# Changing a minibinder against protein/nucleic acid deglycase 3

The target is protein/nucleic acid deglycase 3 from Clostridiaceae.

Target sequence: MKNVLVFLAEGFEEIEAVTIVDLLRRADINCKTISITSKREVMGAHGVPFVADMLFDEKICMEAVGLVLPGGMPGTVNLQNHAGLTKVLEQFYKQNKFIGAICAAPMIFGKLGFLKDKKATIYPGMEENLKGAKCSTDIVCYDGNIMTSRAPGTAMAFGLKLIEVFADEKKAKEVKEALVY

Starting binder sequence: SVYFDIMVSFLRVLQARMRRLARQPGTAALSADIRYYRRLMRGLYARSTRAQRRELRALLADFMRSVKGSELLGRGLREAQRDLADVDRHSHHN

This is the structural model for those sequences.
Amino acid sequence: MKNVLVFLAEGFEEIEAVTIVDLLRRADINCKTISITSKREVMGAHGVPFVADMLFDEKICMEAVGLVLPGGMPGTVNLQNHAGLTKVLEQFYKQNKFIGAICAAPMIFGKLGFLKDKKATIYPGMEENLKGAKCSTDIVCYDGNIMTSRAPGTAMAFGLKLIEVFADEKKAKEVKEALVY
Amino acid sequence: SVYFDIMVSFLRVLQARMRRLARQPGTAALSADIRYYRRLMRGLYARSTRAQRRELRALLADFMRSVKGSELLGRGLREAQRDLADVDRHSHHN
């Protein structure tokens, strides 16, 4: 079964990463966390450490059905600076495979030129980083194979939309109700 | 550096948000933003060069001058200034 991959860098947003992983797994969607550091243990932006499922491996990443970038500072900067991740993102974009980002992380797609004429959103105040996007304040944007969202407070909606994409709308409603959301 | 420049840009985004919140009734979101800003600023300052530290001190001082009419934000920014001074005191013990 192919995985949705969630990438963890030092300084990642804990609410966003955990919410995404938790929701996908509640929906029986195969989901793995990838440390982009030299170790599986990754410290979040607010001091909550996580043990990722694995380290970054280009071949494993290329086999994924989707790539998901949590935000956080400096987590977003650290993701942007990772050459291996950049290479995989560029391949996914060229192949029209799913990529998603939340909070500050959509700036990475903007920098790579993926958002021209696409509806996208980002952490409020960072809109200039969406380079050519049709900037939106919707809590979740999904245009082509690119999904974006805004903040820790939109992580639940983002995760539920991921369930719709990788499973179906019925599954997303079941998970939403089970979470009392 | 690219790292430093992006972090400064994000600090400016938080400054703009705090400016807006300081003009509104209610202070819950402002208090949380102040705590977040202080943590980010302290962390960035601690890993910054002498030149970068000067830039961050100026950034904070400029923000403090631009903020009027909010005791909560003013107090929080004075605490941020003390955070940076504290980092400077501990830097020569490394």

All structures and binding outcomes here are computational predictions, not measurements.

## Step 1

We begin with p.Tyr3Ala and p.Tyr36Phe in the binder. Tyr3, in a loop, rests on target Pro74 and Val77, while Tyr36, on helix 2, grazes target His46 and Met73. The pair scores below the starting sequence. Phe36 settles against the target histidine, but Ala3 hardly reaches the surface, so lost packing at position 3 may be the cost.

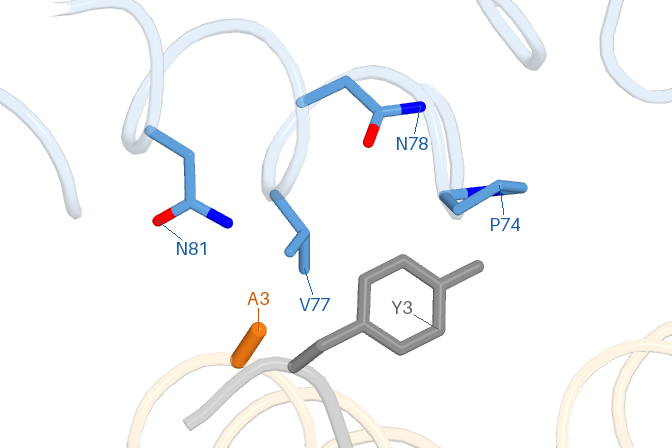
The p.Tyr3Ala change, old side chain gray and new one orange, with target Pro74, Val77, Asn78 and Asn81 in blue. The close-ups each come from a single predicted structure, whose polar contacts are dashed; the text counts only contacts that most of the models share.

## Step 2

On binder helix 1, p.Ile6Phe replaces a side chain touching target Val77 and Met107, and p.Val13Asn one touching target Tyr123 and Gly125. Together they are expected to reduce affinity sharply, and the binder can no longer be placed reliably. Crowding by the ring or burial of a polar amide could be responsible.

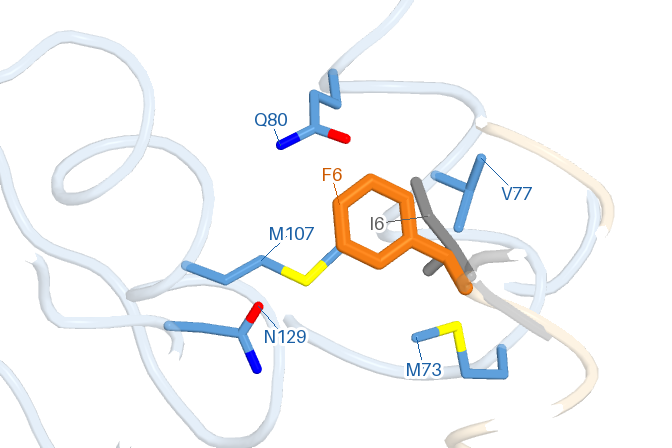
The p.Ile6Phe change near target Val77, Gln80 and Met107.

## Step 3

Next come p.Tyr36Arg and p.Leu40Phe on binder helix 2, where Tyr36 skims target His46 and Met73, and Leu40 leans on the same methionine. The result is computed to be strongly unfavorable. No dependable binding geometry emerges, so we cannot tell whether the added charge or the added bulk matters more.

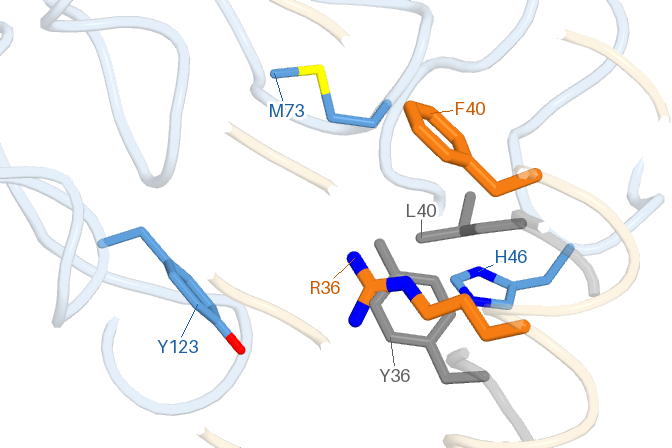
The p.Tyr36Arg and p.Leu40Phe changes with target His46, Met73 and Tyr123.

## Step 4

Binder Phe10 sits against target Met73, Tyr123 and Met126, and binder Arg17 just reaches that tyrosine. With p.Phe10Leu and p.Arg17Pro, the design scores far below the parent sequence and its placement is uncertain. Leucine offers less surface than the ring, and proline may disrupt helix 1.

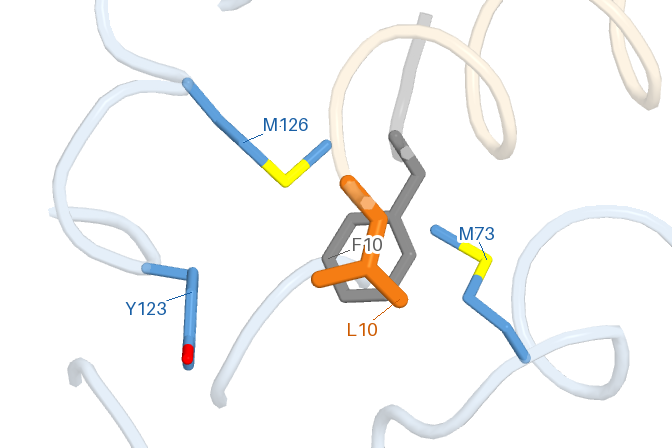
The p.Phe10Leu change facing target Met73, Tyr123 and Met126.

## Step 5

The changes p.Tyr36Leu and p.Arg39Glu both face target His46, which binder Tyr36 brushes and Arg39 lies against. A large reduction in affinity is expected. Reversing the charge at position 39 is a possible cause, but there is no trustworthy complex to inspect.

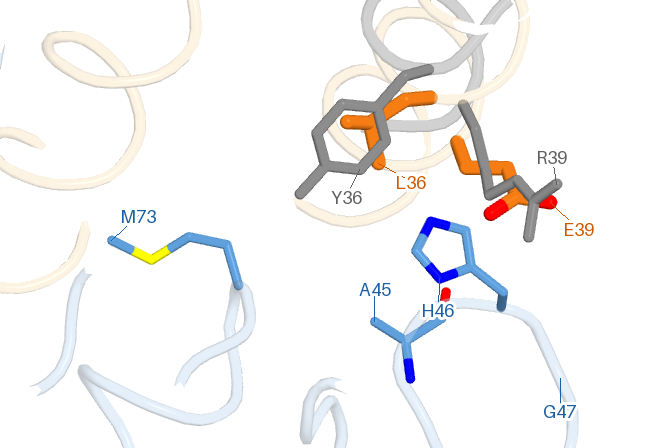
The p.Arg39Glu and p.Tyr36Leu changes beside target Ala45, His46 and Met73.

## Step 6

Here p.Ile6Ser and p.Phe10Ile alter the binder residues that together cover target Val77, Met107, Met73, Tyr123 and Met126. The combination is computed to be highly unfavorable, leaving the binding mode unresolved. Shrinking side chains on adjacent helical turns probably removes too much nonpolar surface.

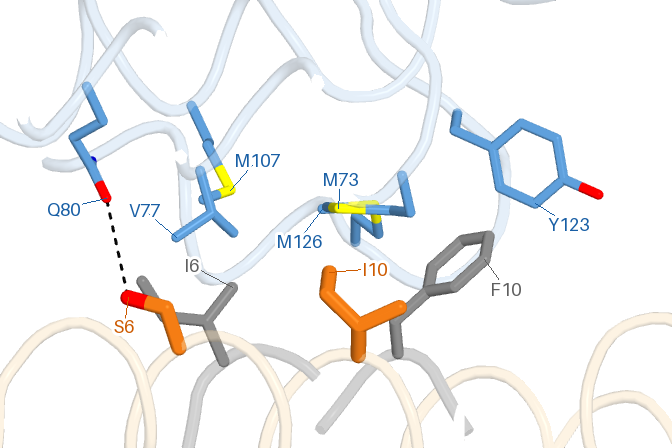
The p.Phe10Ile and p.Ile6Ser changes with target Met73, Val77, Met107, Tyr123 and Met126.

## Step 7

Binder Tyr3 and Ile6 share target Val77 and also touch target Pro74 and Met107, respectively. Introducing p.Tyr3Ile and p.Ile6Met is expected to reduce affinity. Met6 adds contact with target Gln80, and binder Tyr36 gains a hydrogen bond to the target backbone, but Ile3 trades target Pro74 for Asn81. Losing the aromatic ring may outweigh those gains.

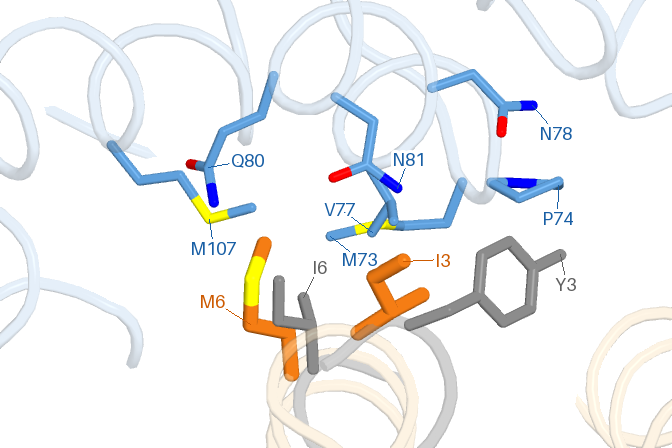
The p.Ile6Met and p.Tyr3Ile changes around target Pro74, Val77, Gln80 and Asn81.

## Step 8

This step combines p.Ile6Asp, at the contact with target Val77 and Met107, and p.Leu14Gln, where helix 1 only brushes target Tyr123. The design scores above the parent sequence and replaces it.

Binder Asp6 still touches target Met107, while forming a hydrogen bond to target Gln80 and a salt bridge with target Lys111. Binder Gln14 hydrogen-bonds to target Tyr123, and binder Arg39 to the backbone of target Ala45. Polar groups seem useful here when they find partners, though neither change can take the credit alone.

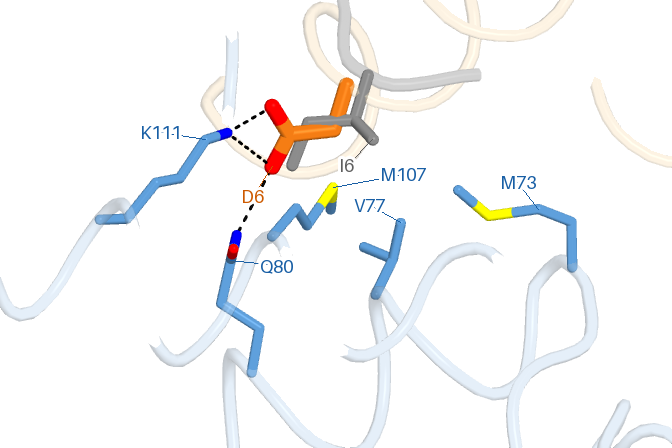
The p.Ile6Asp change with target Gln80, Met107 and Lys111.

## Step 9

In the new parent sequence, p.Phe10Leu is paired with p.Arg17Ile. Binder Phe10 still meets target Met73, Tyr123 and Met126, with Arg17 at the fringe of that tyrosine. This design scores far below its parent and has no well-defined position on the target. Since no proline is introduced this time, suspicion falls on losing the ring, although both attempts also remove Arg17.

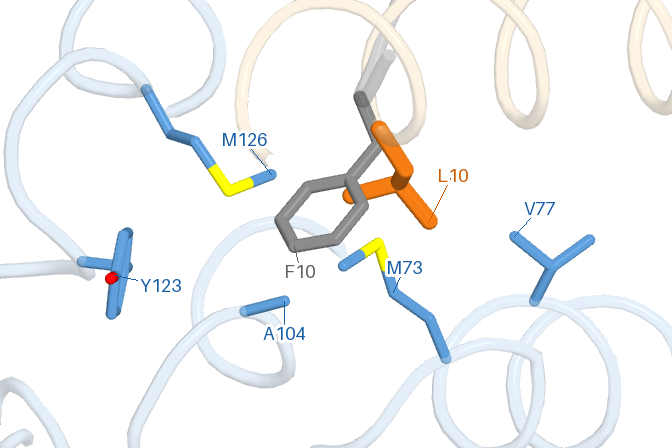
The p.Phe10Leu change among target Met73, Ala104, Tyr123 and Met126.

## Step 10

The changes p.Thr27Gly and p.Ala29Pro affect binder loop residues with no persistent target contact. They are computed to be favorable, and both are carried forward.

Neither new residue engages the target. Elsewhere, binder Tyr36 gains a hydrogen bond to the backbone of target Met73, while binder Tyr3, Val13 and Arg39 lose packing against target Pro74, Met126 and His46, respectively. These contacts do not clearly explain the gain. Flexible glycine and rigid proline may suit the turn between the helices.

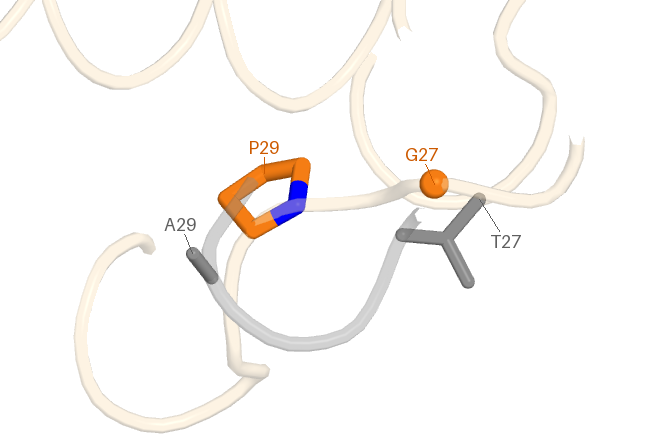
The p.Thr27Gly and p.Ala29Pro changes, with no target residue near enough to show.

## Step 11

Two binder side chains grow with p.Tyr3Trp and p.Asp6Glu. Tyr3 currently touches target Val77, and Asp6 pairs with target Gln80 and Lys111. Affinity is expected to fall. Yet Trp3 reaches target Pro74 and hydrogen-bonds to target Asn78, and Glu6 keeps both polar partners. The contacts do not account for the loss, a reminder that added interactions need not improve a design.

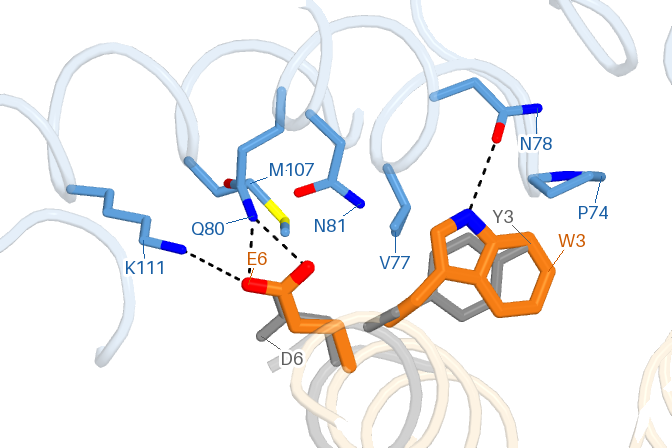
The p.Asp6Glu and p.Tyr3Trp changes near target Pro74, Asn78, Gln80 and Lys111.

## Step 12

Now p.Tyr3Met replaces the ring on target Val77, and p.Met7Phe a helix 1 residue lying across target Met73, Pro74 and Val77. The pair is computed to be strongly unfavorable. Both positions keep their partners, and Met3 adds target Asn81, so the cause is not obvious. Perhaps a rigid ring fits position 7 less well than pliable methionine.

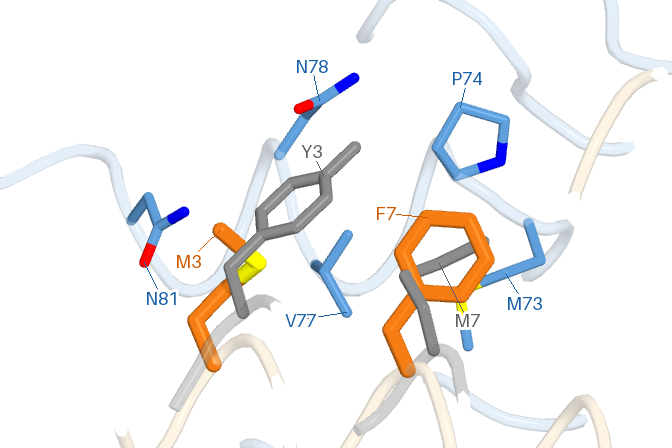
The p.Met7Phe and p.Tyr3Met changes with target Met73, Pro74, Val77 and Asn81.

## Step 13

Binder Phe10 now rests on target Met73 and Met126, and binder Arg39 hydrogen-bonds to the backbone of target Ala45. Applying p.Phe10Leu and p.Arg39Glu is expected to reduce affinity greatly, and no convincing complex results. Besides the missing ring, glutamate cannot donate arginine's hydrogen bond, so both changes may contribute.

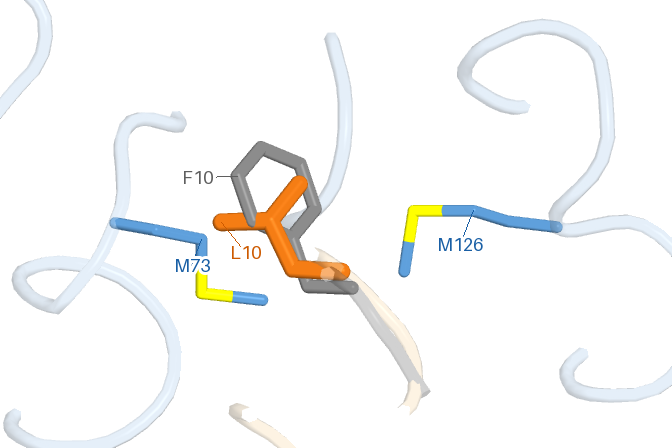
The p.Phe10Leu change beside target Met73 and Met126.

## Step 14

The change p.Tyr36Gln removes a side chain that contacts target Ala45 and hydrogen-bonds to the backbone of target Met73, while p.Lys68Asp alters a binder loop residue without lasting target contact. The design scores below the parent sequence. Although binder Val13 regains target Met126, Gln36 only grazes target His46 and is probably too short to replace tyrosine. An effect of Asp68 remains possible.

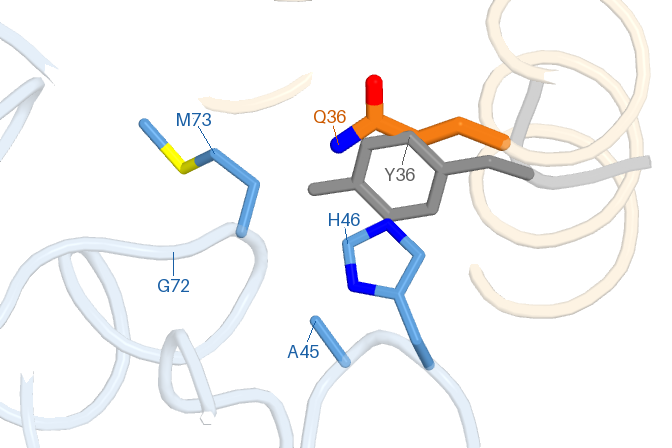
The p.Tyr36Gln change with target Ala45, His46, Gly72 and Met73.

## Step 15

Binder Val13 lies against target Tyr123 and Gly125, and binder Leu40 against target Met73. Making them polar through p.Val13Ser and p.Leu40Lys is computed to be very unfavorable. The binder's placement becomes unreliable, plausibly because these sites bury polar groups without compensating for lost water.

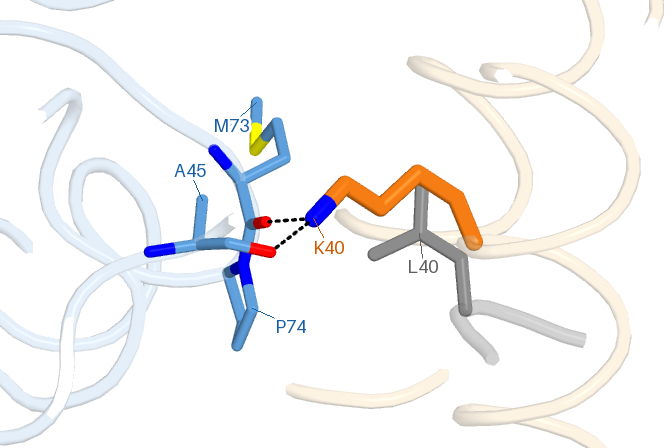
The p.Leu40Lys change near target Ala45, Met73 and Pro74.

## Step 16

With p.Gln14Leu and p.Tyr36Leu, leucines replace the binder residues that hydrogen-bond to target Tyr123 and the target Met73 backbone. This is expected to reduce affinity. The new side chains make only glancing contact, with target Tyr123 and His46 respectively, which suggests that one or both hydrogen bonds are worth keeping.

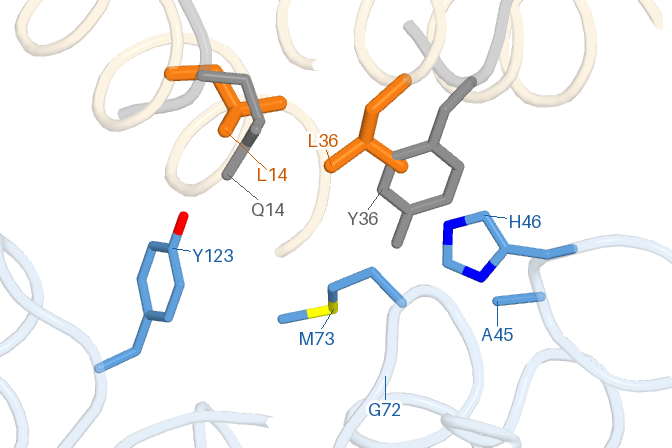
The p.Tyr36Leu and p.Gln14Leu changes with target His46, Met73 and Tyr123.

## Step 17

Near the binder's N-terminus, p.Val2Ser alters a loop residue that skims target Gln80, and p.Asp6Pro replaces the partner of target Gln80 and Lys111. The pair is expected to enhance affinity, and both changes enter the parent sequence.

Binder Ser2 makes a backbone hydrogen bond with target Asn81, Pro6 rests on target Val77, and Tyr3 recovers target Pro74. Proline is often tolerated near the start of a helix, and here it may position the neighboring loop well enough to offset the lost salt bridge. Its contribution cannot be separated from serine's.

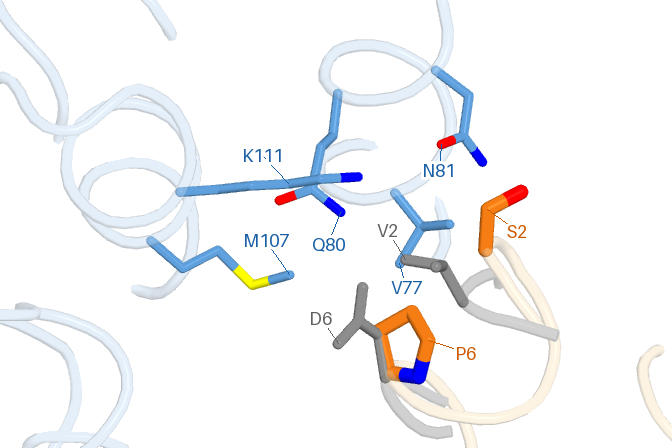
The p.Asp6Pro and p.Val2Ser changes around target Val77, Gln80, Asn81 and Lys111.

## Step 18

The changes p.Ser2Ile and p.Pro6Asp revisit those binder positions, now touching target Asn81 and Val77. The result scores below the parent sequence. Asp6 recovers its bonds to target Gln80 and Lys111, but the hydrogen bond to target Asn81 disappears and binder Tyr3 leaves target Pro74. The seating of the N-terminal loop appears to matter more than the salt bridge.

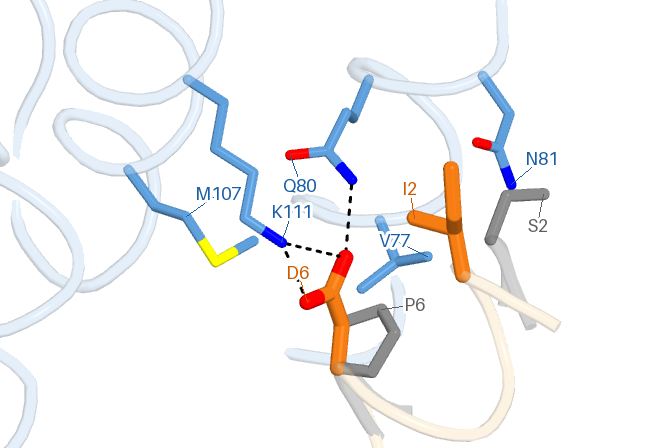
The p.Pro6Asp and p.Ser2Ile changes beside target Val77, Gln80, Asn81 and Lys111.

## The resulting design and the target's preferences

The best design comes from step 17. It scores far above the start, has a confidently predicted interface, and carries p.Val2Ser, p.Ile6Pro, p.Leu14Gln, p.Thr27Gly and p.Ala29Pro.

Final binder sequence: SSYFDPMVSFLRVQQARMRRLARQPGGAPLSADIRYYRRLMRGLYARSTRAQRRELRALLADFMRSVKGSELLGRGLREAQRDLADVDRHSHHN

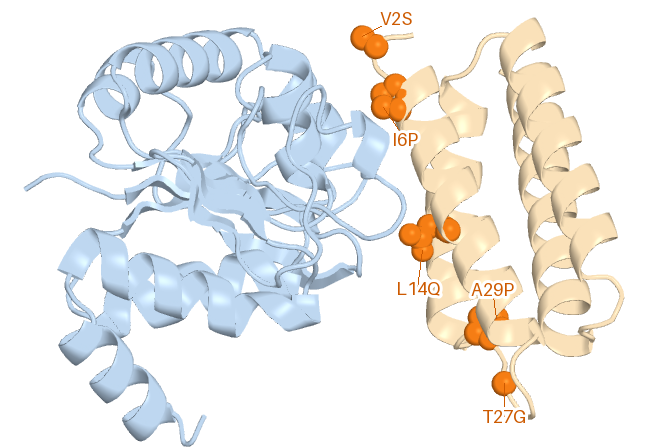
The final complex, with the target pale blue, the binder pale orange and side chains that differ from the start as orange spheres.

The predictions favor a nonpolar center: binder Met7, aromatic Phe10 and Leu40 around target Met73, with binder Val13 against target Tyr123 and Gly125. Around it they favor hydrogen bonds from binder Gln14 to target Tyr123, and from binder Tyr36 and Arg39 to the target backbone at Met73 and Ala45.

At the binder's N-terminus, the preferred set is Ser2, Tyr3 and Pro6, covering target Pro74, Val77 and Asn81. Aspartate is a workable but apparently lesser option at position 6. Away from the interface, binder Gly27 and Pro29 are favored together.

Because every step pairs two changes, advice on single positions remains an inference. The predictions argue most strongly against designs that lose the Phe10 ring, make position 13 polar, put phenylalanine at 7 or 40, put lysine at 40, or reverse the charge at 39. Every design replacing binder Tyr3 or Tyr36 also scores below its parent sequence.